Nanobody binding to the THUMP domain of ribosomal RNA large subunit methyltransferase K/L

The surface covered by the starting nanobody was a largely acidic face of the THUMP domain of Acinetobacter baylyi ribosomal RNA large subunit methyltransferase K/L. It spanned two helical stretches and a neighboring strand, with aromatic and aliphatic side chains lying among the carboxylates. All structures and binding effects described here were predicted by computation, and none was measured.

Target sequence: QAYRVCMWSRLASRVLKPIHTFELERTHDARDVAEELYEGALSFDWSLIFAPQSTFAIRLHVEREIKVNSQFATLRVKDGVVDSFMEAVGRRPSIDTKQPEITLFVLAGKTEHTYCLDL

Starting nanobody sequence: QVQLQESGGGLVQAGGSLRLSCAASGSISNIIKMGWYRQAPGKQRELVAAIFSSGTKRYANSVKGRFTISRDNAANTVYLQMNSLKPEDTAVYYCNVGIRESGGGYERYWGQGTQVTVSS

Predicted structure:
């Protein structure tokens, strides 16, 4: 299933394919959103989606009510993807923030995090 | 260097229950994740359940509501309670541990596997 996202500031449409949804457990404690994102990314085998010789980048969107340092959270998503590759195949893809072959668009939410492939 | 010891597999009739155990020993600081994978003949290994250092648990959709993962942190032991077993749960089950090594890398370790056979 693909989602179309219109980015008016860029005057372009994006087509996002949801790959993995990480549902959050209820808790009374303060959230550690960056760690949630890491665990969510690690919980899916990304080697099923792209090859470890590919380059990739993370684009993170955080819902309005969520408190997190976006730069740190983006790095934690990257770490989770890398660790998922290491677990699955023992090799990792490289980051390329300028011209990635693969872009993962991540929606950090109140009740779940959604990891999408940017088509 | 980490050693994993699985136990608890066996033969059981459909609808029955088994409890798997996996104890980790050796150089086991900074465990990120402990879990269970399974592999049936002719199939790829698939994740069954994982428990993260945060206490967060994850399950394959095919086992939700039937399997429960838990951990004894003092013993570095992970358990998988498997209820309402079906013939399609028949597989070799492997314990898996992911560790953050001192250099910051992710290291994975696998047990030898324990057979679970569910007869109809």
């Amino acid at each position: 299933q693909a989602y179309r996202v219109c980015m008016w500031s860029r005057l372009a449409s994006r087509v996002l394919k949801p790959i993995h949804t990480f549902e959050l457990e209820r808790t009374h404690d303060a959230r550690d959103v960056a760690e949630e994102l890491y665990e969510g990314a690690l919980s899916f085998d990304w080697s099923l989606i792209f090859a470890p010789q590919s380059t990739f980048a993370i684009r993170l969107h955080v819902e309005r009510e969520i408190k997190v340092n976006s730069q740190f959270a983006t790095l934690r998503v990257k770490d989770g993807v890398v660790d998922s590759f290491m677990e699955a195949v023992g090799r990792r893809p490289s980051i390329d923030t300028k011209q990635p072959e693969i872009t993962l668009f991540v929606l950090a939410g109140k009740t779940e995090h959604t990891y999408c492939l940017d088509l | 260097q980490v050693q994993l010891q699985e136990s608890g597999g066996g033969l059981v009739q459909a609808g029955g229950s088994l409890r798997l155990s996996c104890a980790a020993s050796g150089s086991i600081s900074n465990i990120i994740k402990m879990g269970w994978y399974r592999q049936a003949p002719g199939k790829q290994r698939e994740l069954v359940a994982a428990i993260f250092s945060s206490g967060t648990k994850r399950y394959a959709n095919s086992v939700k509501g039937r399997f429960t993962i838990s951990r004894d942190n003092a013993a570095n032991t992970v358990y998988l309670q498997m209820n309402s077993l079906k013939p399609e749960d028949t597989a070799v089950y492997y314990c898996n541990v992911g560790i953050r090594e001192s250099g910051g890398g992710y290291e994975r370790y696998w047990g030898q596997g324990t057979q679970v056979t569910v007869s109809s």

One of the target's helical stretches presented Y38, E39, L42 and S43, the other presented D83, M86, E87 and A88, and the strand contributed F22 and E23. Residues are numbered sequentially along each chain, so nanobody positions do not follow an antibody numbering scheme. In each round, a script made one mutation in the incumbent, meaning the best design up to that point, and the variant was compared with it.

1. F52N replaced the binder's CDR2 phenylalanine, which lay against the target's E39, L42 and S43, with a small polar residue. Binding-wise, the F52N variant was predicted to be severely impaired. The model could not place it on the target with confidence, so no new contacts could be read. Asparagine probably offered too little nonpolar surface to cover L42 as the ring had. The starting design remained the incumbent.

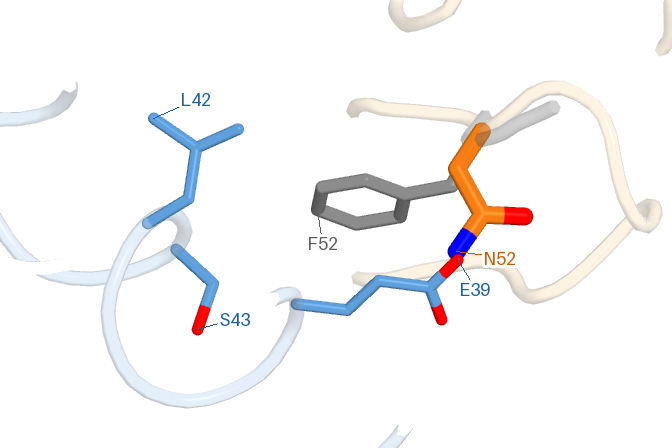
F52N overlaid on the starting pose beside target residues E39, L42 and S43, with the old side chain in gray, the new one in orange and the target's residues in blue. Dashes in these pictures mark polar contacts in a single prediction; only those that persist from model to model count as bonds in the text.

2. Y106F removed the hydroxyl from a CDR3 tyrosine that touched the target's L42, D83, M86 and E87 and hydrogen-bonded to E87. With Y106F present, the binder's hold on the target was expected to loosen greatly. No reliable pose emerged. Since the ring was retained, the result pointed to the hydroxyl, which may have supplied a needed polar partner for E87 where the two helical stretches met. The mutation was discarded.

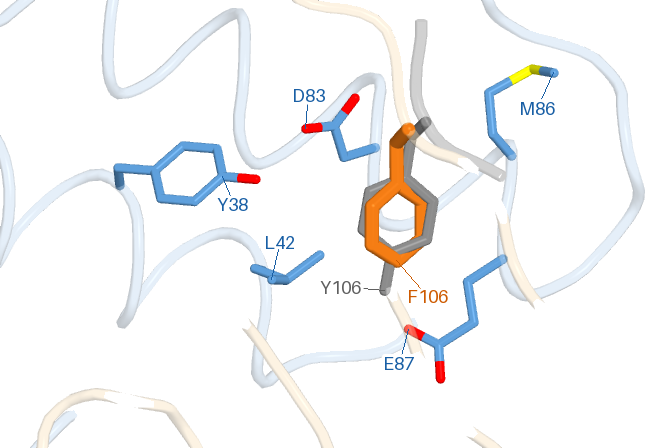
Y106F with target residues Y38, L42, D83, M86 and E87.

3. N96T changed a residue at the base of the binder's CDR3 that only grazed the target's E87. The model said N96T strengthened the interface with the target. Threonine made the same marginal contact, but the binder's K33 now rested against L42 and E87 and donated a hydrogen bond to the L42 backbone. The benefit therefore seemed indirect: a beta-branched residue suits a strand and may have helped to position nearby side chains. N96T was carried forward in the new incumbent.

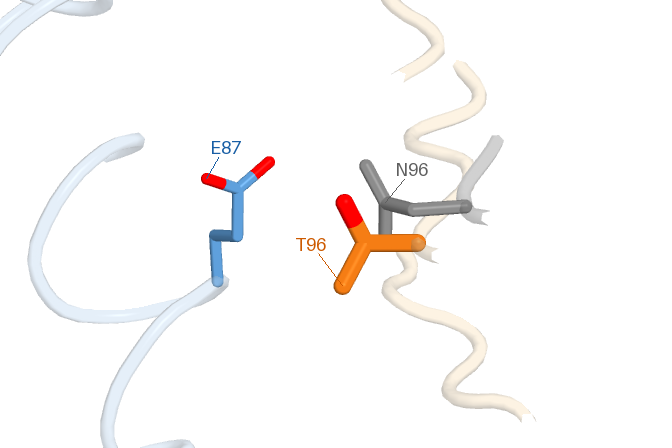
N96T with target residue E87.

4. F52Y added a hydroxyl to the CDR2 ring that sat on the target's E39, L42 and S43. For F52Y, the model expected binding to fall steeply. The pose shifted, and the tyrosine kept E39 and S43 but left L42, as did the binder's K33. Fresh contacts from CDR2 residues S54, T56 and K57 did not compensate. The site likely had no good place for the hydroxyl while the ring stayed on L42. The incumbent kept F52.

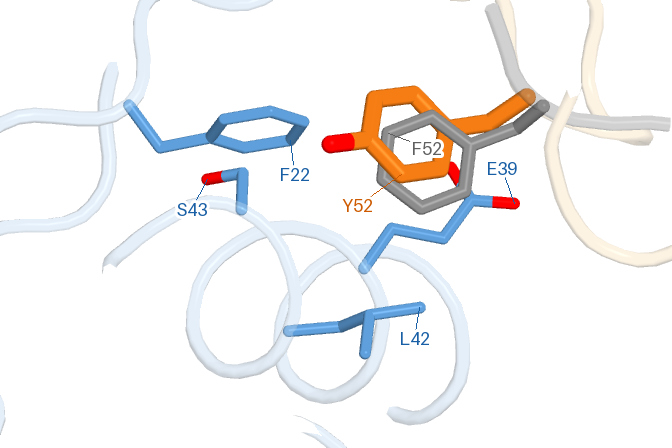
F52Y with target residues F22, E39, L42 and S43.

5. R108I put a branched hydrophobic residue in place of a CDR3 arginine that lay along the target's E87 and hydrogen-bonded to the backbone of E87 and A88. In binding terms, the R108I variant was predicted to be impaired. Isoleucine still touched E87 but formed neither hydrogen bond. The binder's R45 also lost A88, and K33 lost its bond to the L42 backbone, although T56 gained contact with F22. The cost may have come from disturbing these neighbors as well as from the substitution itself. R108 stayed.

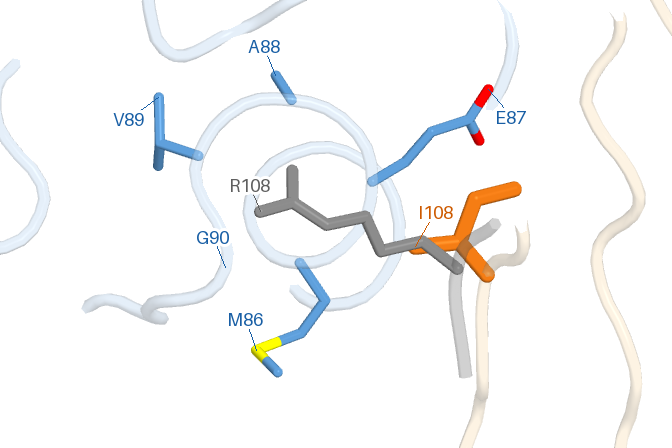
R108I with target residues M86, E87, A88, V89 and G90.

6. R108K kept the positive charge at the same binder position, where arginine reached the backbone of the target's E87 and A88. Provided R108K was present, the hold on the target was predicted to loosen. Lysine touched E87 and formed a salt bridge with it in place of the backbone bonds. T56 again met F22, while the binder's K33 lost the contacts it had gained in round 3. A positive charge alone was apparently not enough, and the incumbent was unchanged.

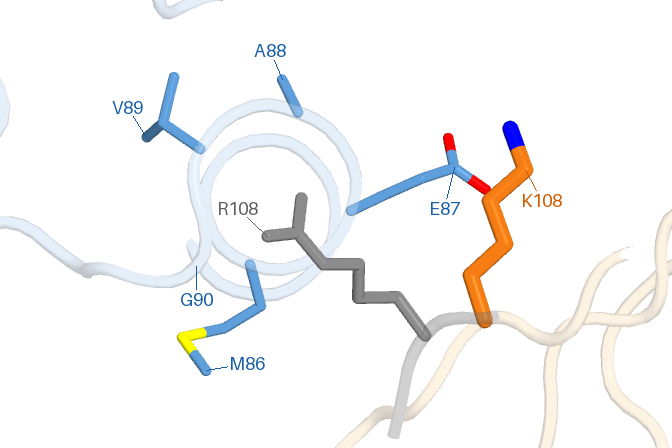
R108K with target residues M86, E87, A88, V89 and G90.

7. S54G removed the side chain of a CDR2 serine that hydrogen-bonded to the target's E39. According to the model, S54G greatly weakened the interface. Glycine still bonded to E39 through its backbone, but the binder's K33 lost its hydrogen bond to L42 and the framework residue Y37 lost its bond to E87. The serine hydroxyl may have been the better partner for the carboxylate, or glycine may have made the loop too flexible. Serine was retained.

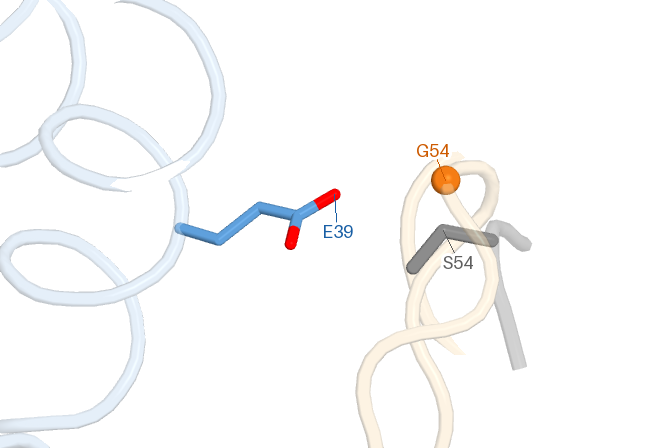
S54G with target residue E39.

8. R58L shortened a CDR2 arginine that touched the target's F22 and S43 and hydrogen-bonded to the backbone of E23. For R58L, binding was expected to fall. Leucine reached only S43, and the binder's K33 and Y37 lost the same hydrogen bonds as in round 7. It was probably too short and too branched to lie against the target's strand at F22. The variant was set aside.

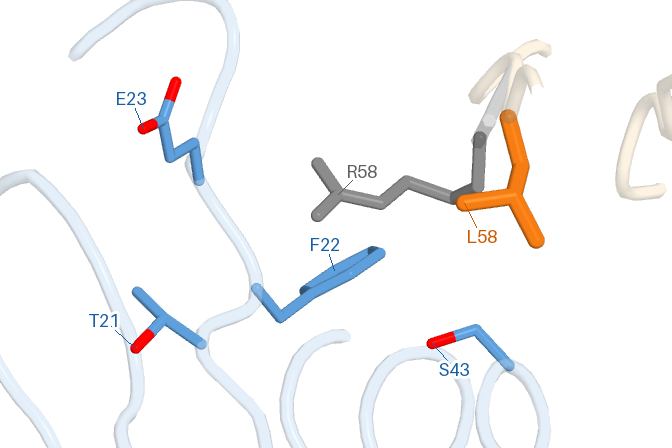
R58L with target residues T21, F22, E23 and S43.

9. F52R offered a long, positively charged side chain where the binder's phenylalanine met the target's E39, L42 and S43. The F52R variant's binding was predicted to be badly impaired, and the model found no dependable docking arrangement. Although E39 was a possible charge partner, a flexible cation was presumably a poor substitute for a compact nonpolar ring beside L42. F52 remained in place.

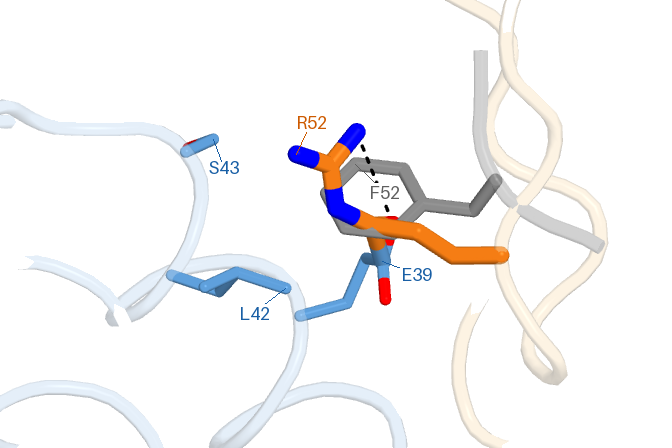
F52R with target residues E39, L42 and S43.

10. T56R introduced a long, positively charged side chain at a CDR2 threonine that hydrogen-bonded to the target's E39. With T56R present, the binder's hold was expected to tighten. Arginine formed a salt bridge with E39 and extended across F22 and E36. The binder's R58 gained contact with H20 while giving up its bond to the E23 backbone. The likely advantage was a charge that complemented the acidic helix, on a stem long enough to cover F22. The incumbent now carried N96T and T56R.

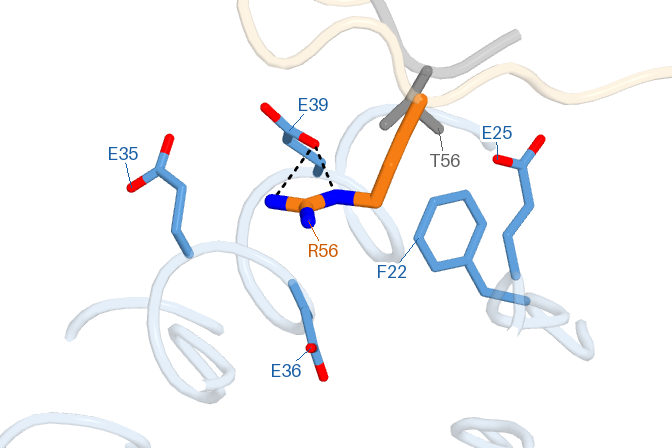
T56R with target residues F22, E25, E35, E36 and E39.

11. R108E reversed the charge of the CDR3 arginine, which in this incumbent touched the target's E87 and hydrogen-bonded to its backbone. The model said R108E weakened the interface drastically, and it gave no trustworthy pose. Repulsion was the simplest interpretation, because the new carboxylate would have faced E87 and the carbonyl oxygens at the end of that helix. The mutation was not kept.

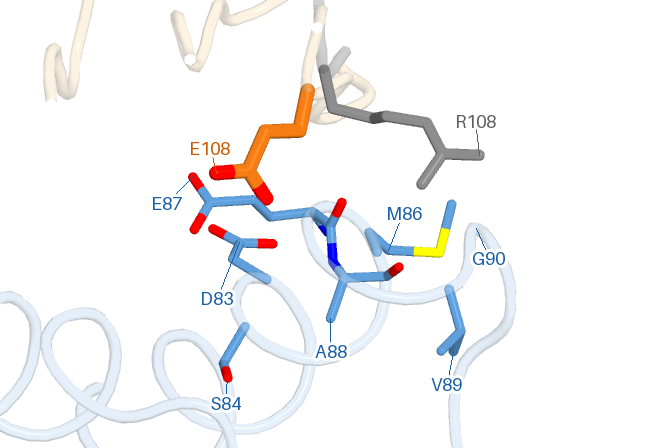
R108E overlaid on the incumbent's pose, with target residues D83, S84, M86, E87, A88, V89 and G90.

12. S54D placed a carboxylate where the binder's serine hydrogen-bonded to the target's E39. For S54D, the model expected binding to fall sharply. The complex could not be modelled with confidence. Aspartate cannot normally donate a side-chain hydrogen bond, and it would probably have been repelled by E39 and nearby E35. Together with round 7, this suggested that the position suited a small, neutral donor. The incumbent kept S54.

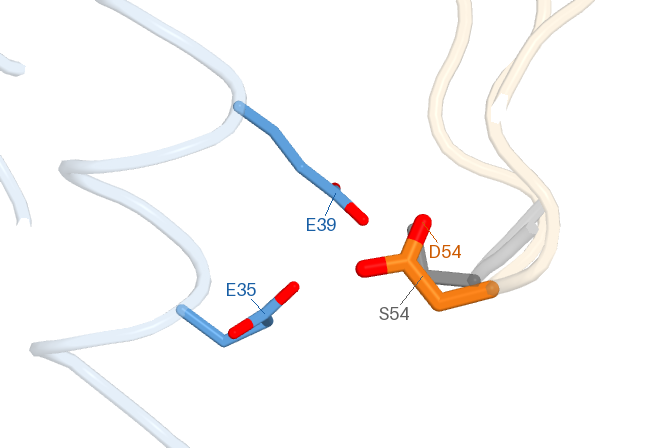
S54D overlaid on the incumbent's pose, with target residues E35 and E39.

13. R58Y substituted an aromatic ring for the CDR2 arginine, which by then touched the target's H20, F22 and S43 and hydrogen-bonded to H20. Binding-wise, the R58Y variant was predicted to be improved. Tyrosine covered the same residues without the hydrogen bond. The binder's F52 traded contact with S43 for F22, and its framework W110 came to rest on E87. Unlike leucine, the flat ring reached the strand, where it plausibly joined the target's H20 and F22 and the binder's F52 in an aromatic cluster. R58Y joined N96T and T56R in the incumbent.

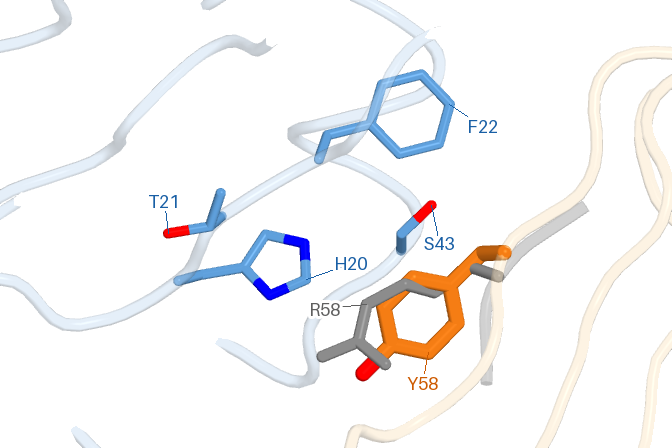
R58Y with target residues H20, T21, F22 and S43.

14. R108S put a small polar residue in place of the CDR3 arginine that lay on the target's E87 and bonded to the E87 and A88 backbone. With R108S present, the hold on the target was predicted to stay about the same. Serine touched E87 without those bonds, while the binder's K33 lay less closely against E87 and Y106 left M86. The arginine's hydrogen bonds thus seemed dispensable, at least in this design. The contacts did not fully explain why serine was tolerated when isoleucine and lysine, tried in an earlier incumbent, were not. With no clear gain, R108 was kept.

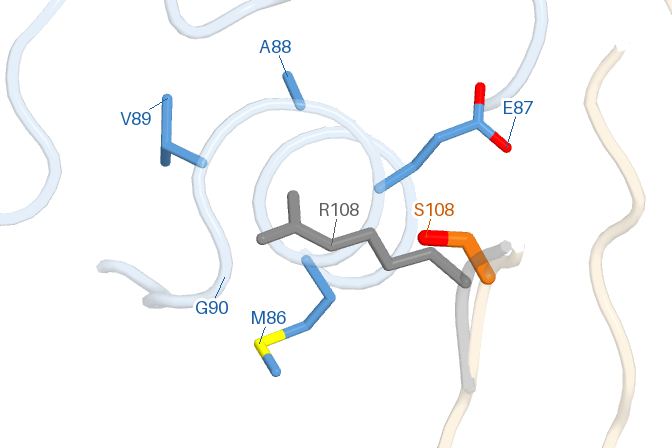
R108S with target residues M86, E87, A88, V89 and G90.

15. K33I replaced a CDR1 lysine that touched the target's L42 and E87, hydrogen-bonding to the backbone of the first and forming a salt bridge with the second. The model said K33I weakened the interface. Isoleucine retained only the nonpolar contact with L42. Elsewhere in the binder, R45 lost its bond to A88, F52 left L42 and R56 left F22. Lysine had probably helped by linking both helical stretches, which a short uncharged side chain could not do. The incumbent was unchanged.

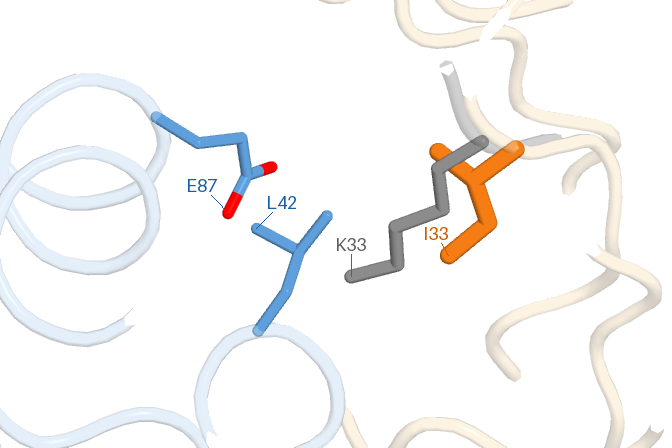
K33I with target residues L42 and E87.

16. F52W enlarged the CDR2 ring, which now sat against the target's F22, E39 and L42. For F52W, binding was expected to fall a long way. Tryptophan kept F22 and E39 but touched S43 instead of L42, and the binder's K33 and W110 lost close contact with E87. As with tyrosine, a larger ring appeared unable to settle on L42. The mutation was discarded.

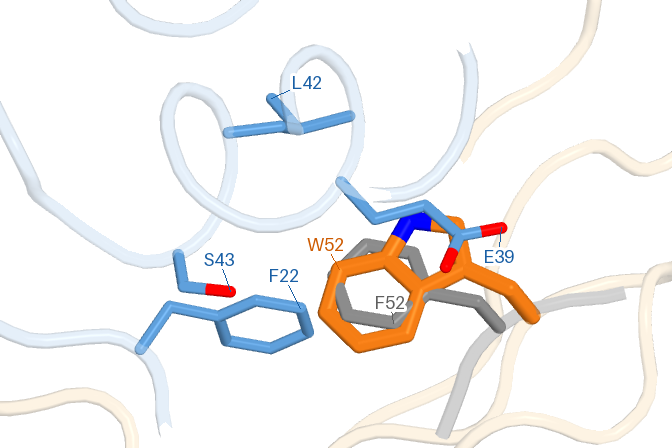
F52W with target residues F22, E39, L42 and S43.

The best design overall was the one from round 13, carrying N96T, T56R and R58Y. It was predicted to bind far better than the starting nanobody, and its interface was modelled with confidence.

Final nanobody sequence: QVQLQESGGGLVQAGGSLRLSCAASGSISNIIKMGWYRQAPGKQRELVAAIFSSGRKYYANSVKGRFTISRDNAANTVYLQMNSLKPEDTAVYYCTVGIRESGGGYERYWGQGTQVTVSS

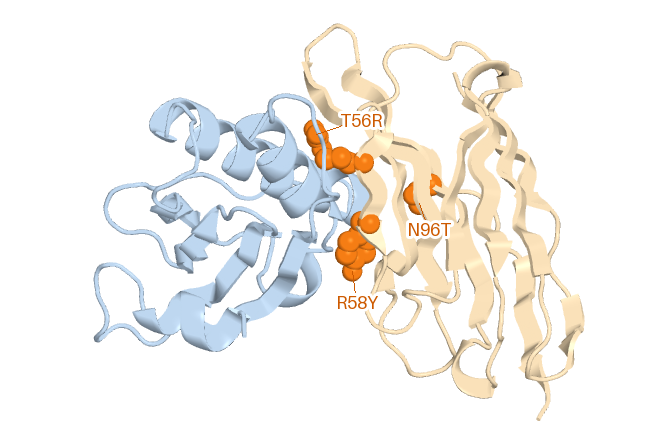
The whole final complex, with the target in pale blue, the binder in pale orange and the side chains that differ from the start as orange spheres.

The predictions favored a binder that paired aromatic rings with the target's exposed nonpolar patches and met its glutamates with donors or positive charges. In CDR2, that meant phenylalanine at 52 against the target's L42, tyrosine at 58 over H20 and F22, and serine at 54 with arginine at 56 around E39. At the target's E87, they favored the binder's lysine at 33 and tyrosine at 106, hydroxyl included, with threonine at 96 apparently helping indirectly. Position 108 accepted arginine or serine. The binder's R100 and framework residues such as Y37, R45 and W110 also met the target but were never varied, so their importance remained untested.

The predictions argued most strongly against acidic residues at binder positions 54 and 108, glycine at 54, loss of the hydroxyl at 106, and every replacement tried for F52, whether smaller, charged or larger. They also disfavored aliphatic substitutes at 33, 58 and 108, and lysine at 108. Positive charge was therefore no general remedy on this acidic surface, and was favored only where the side chain also fitted its site.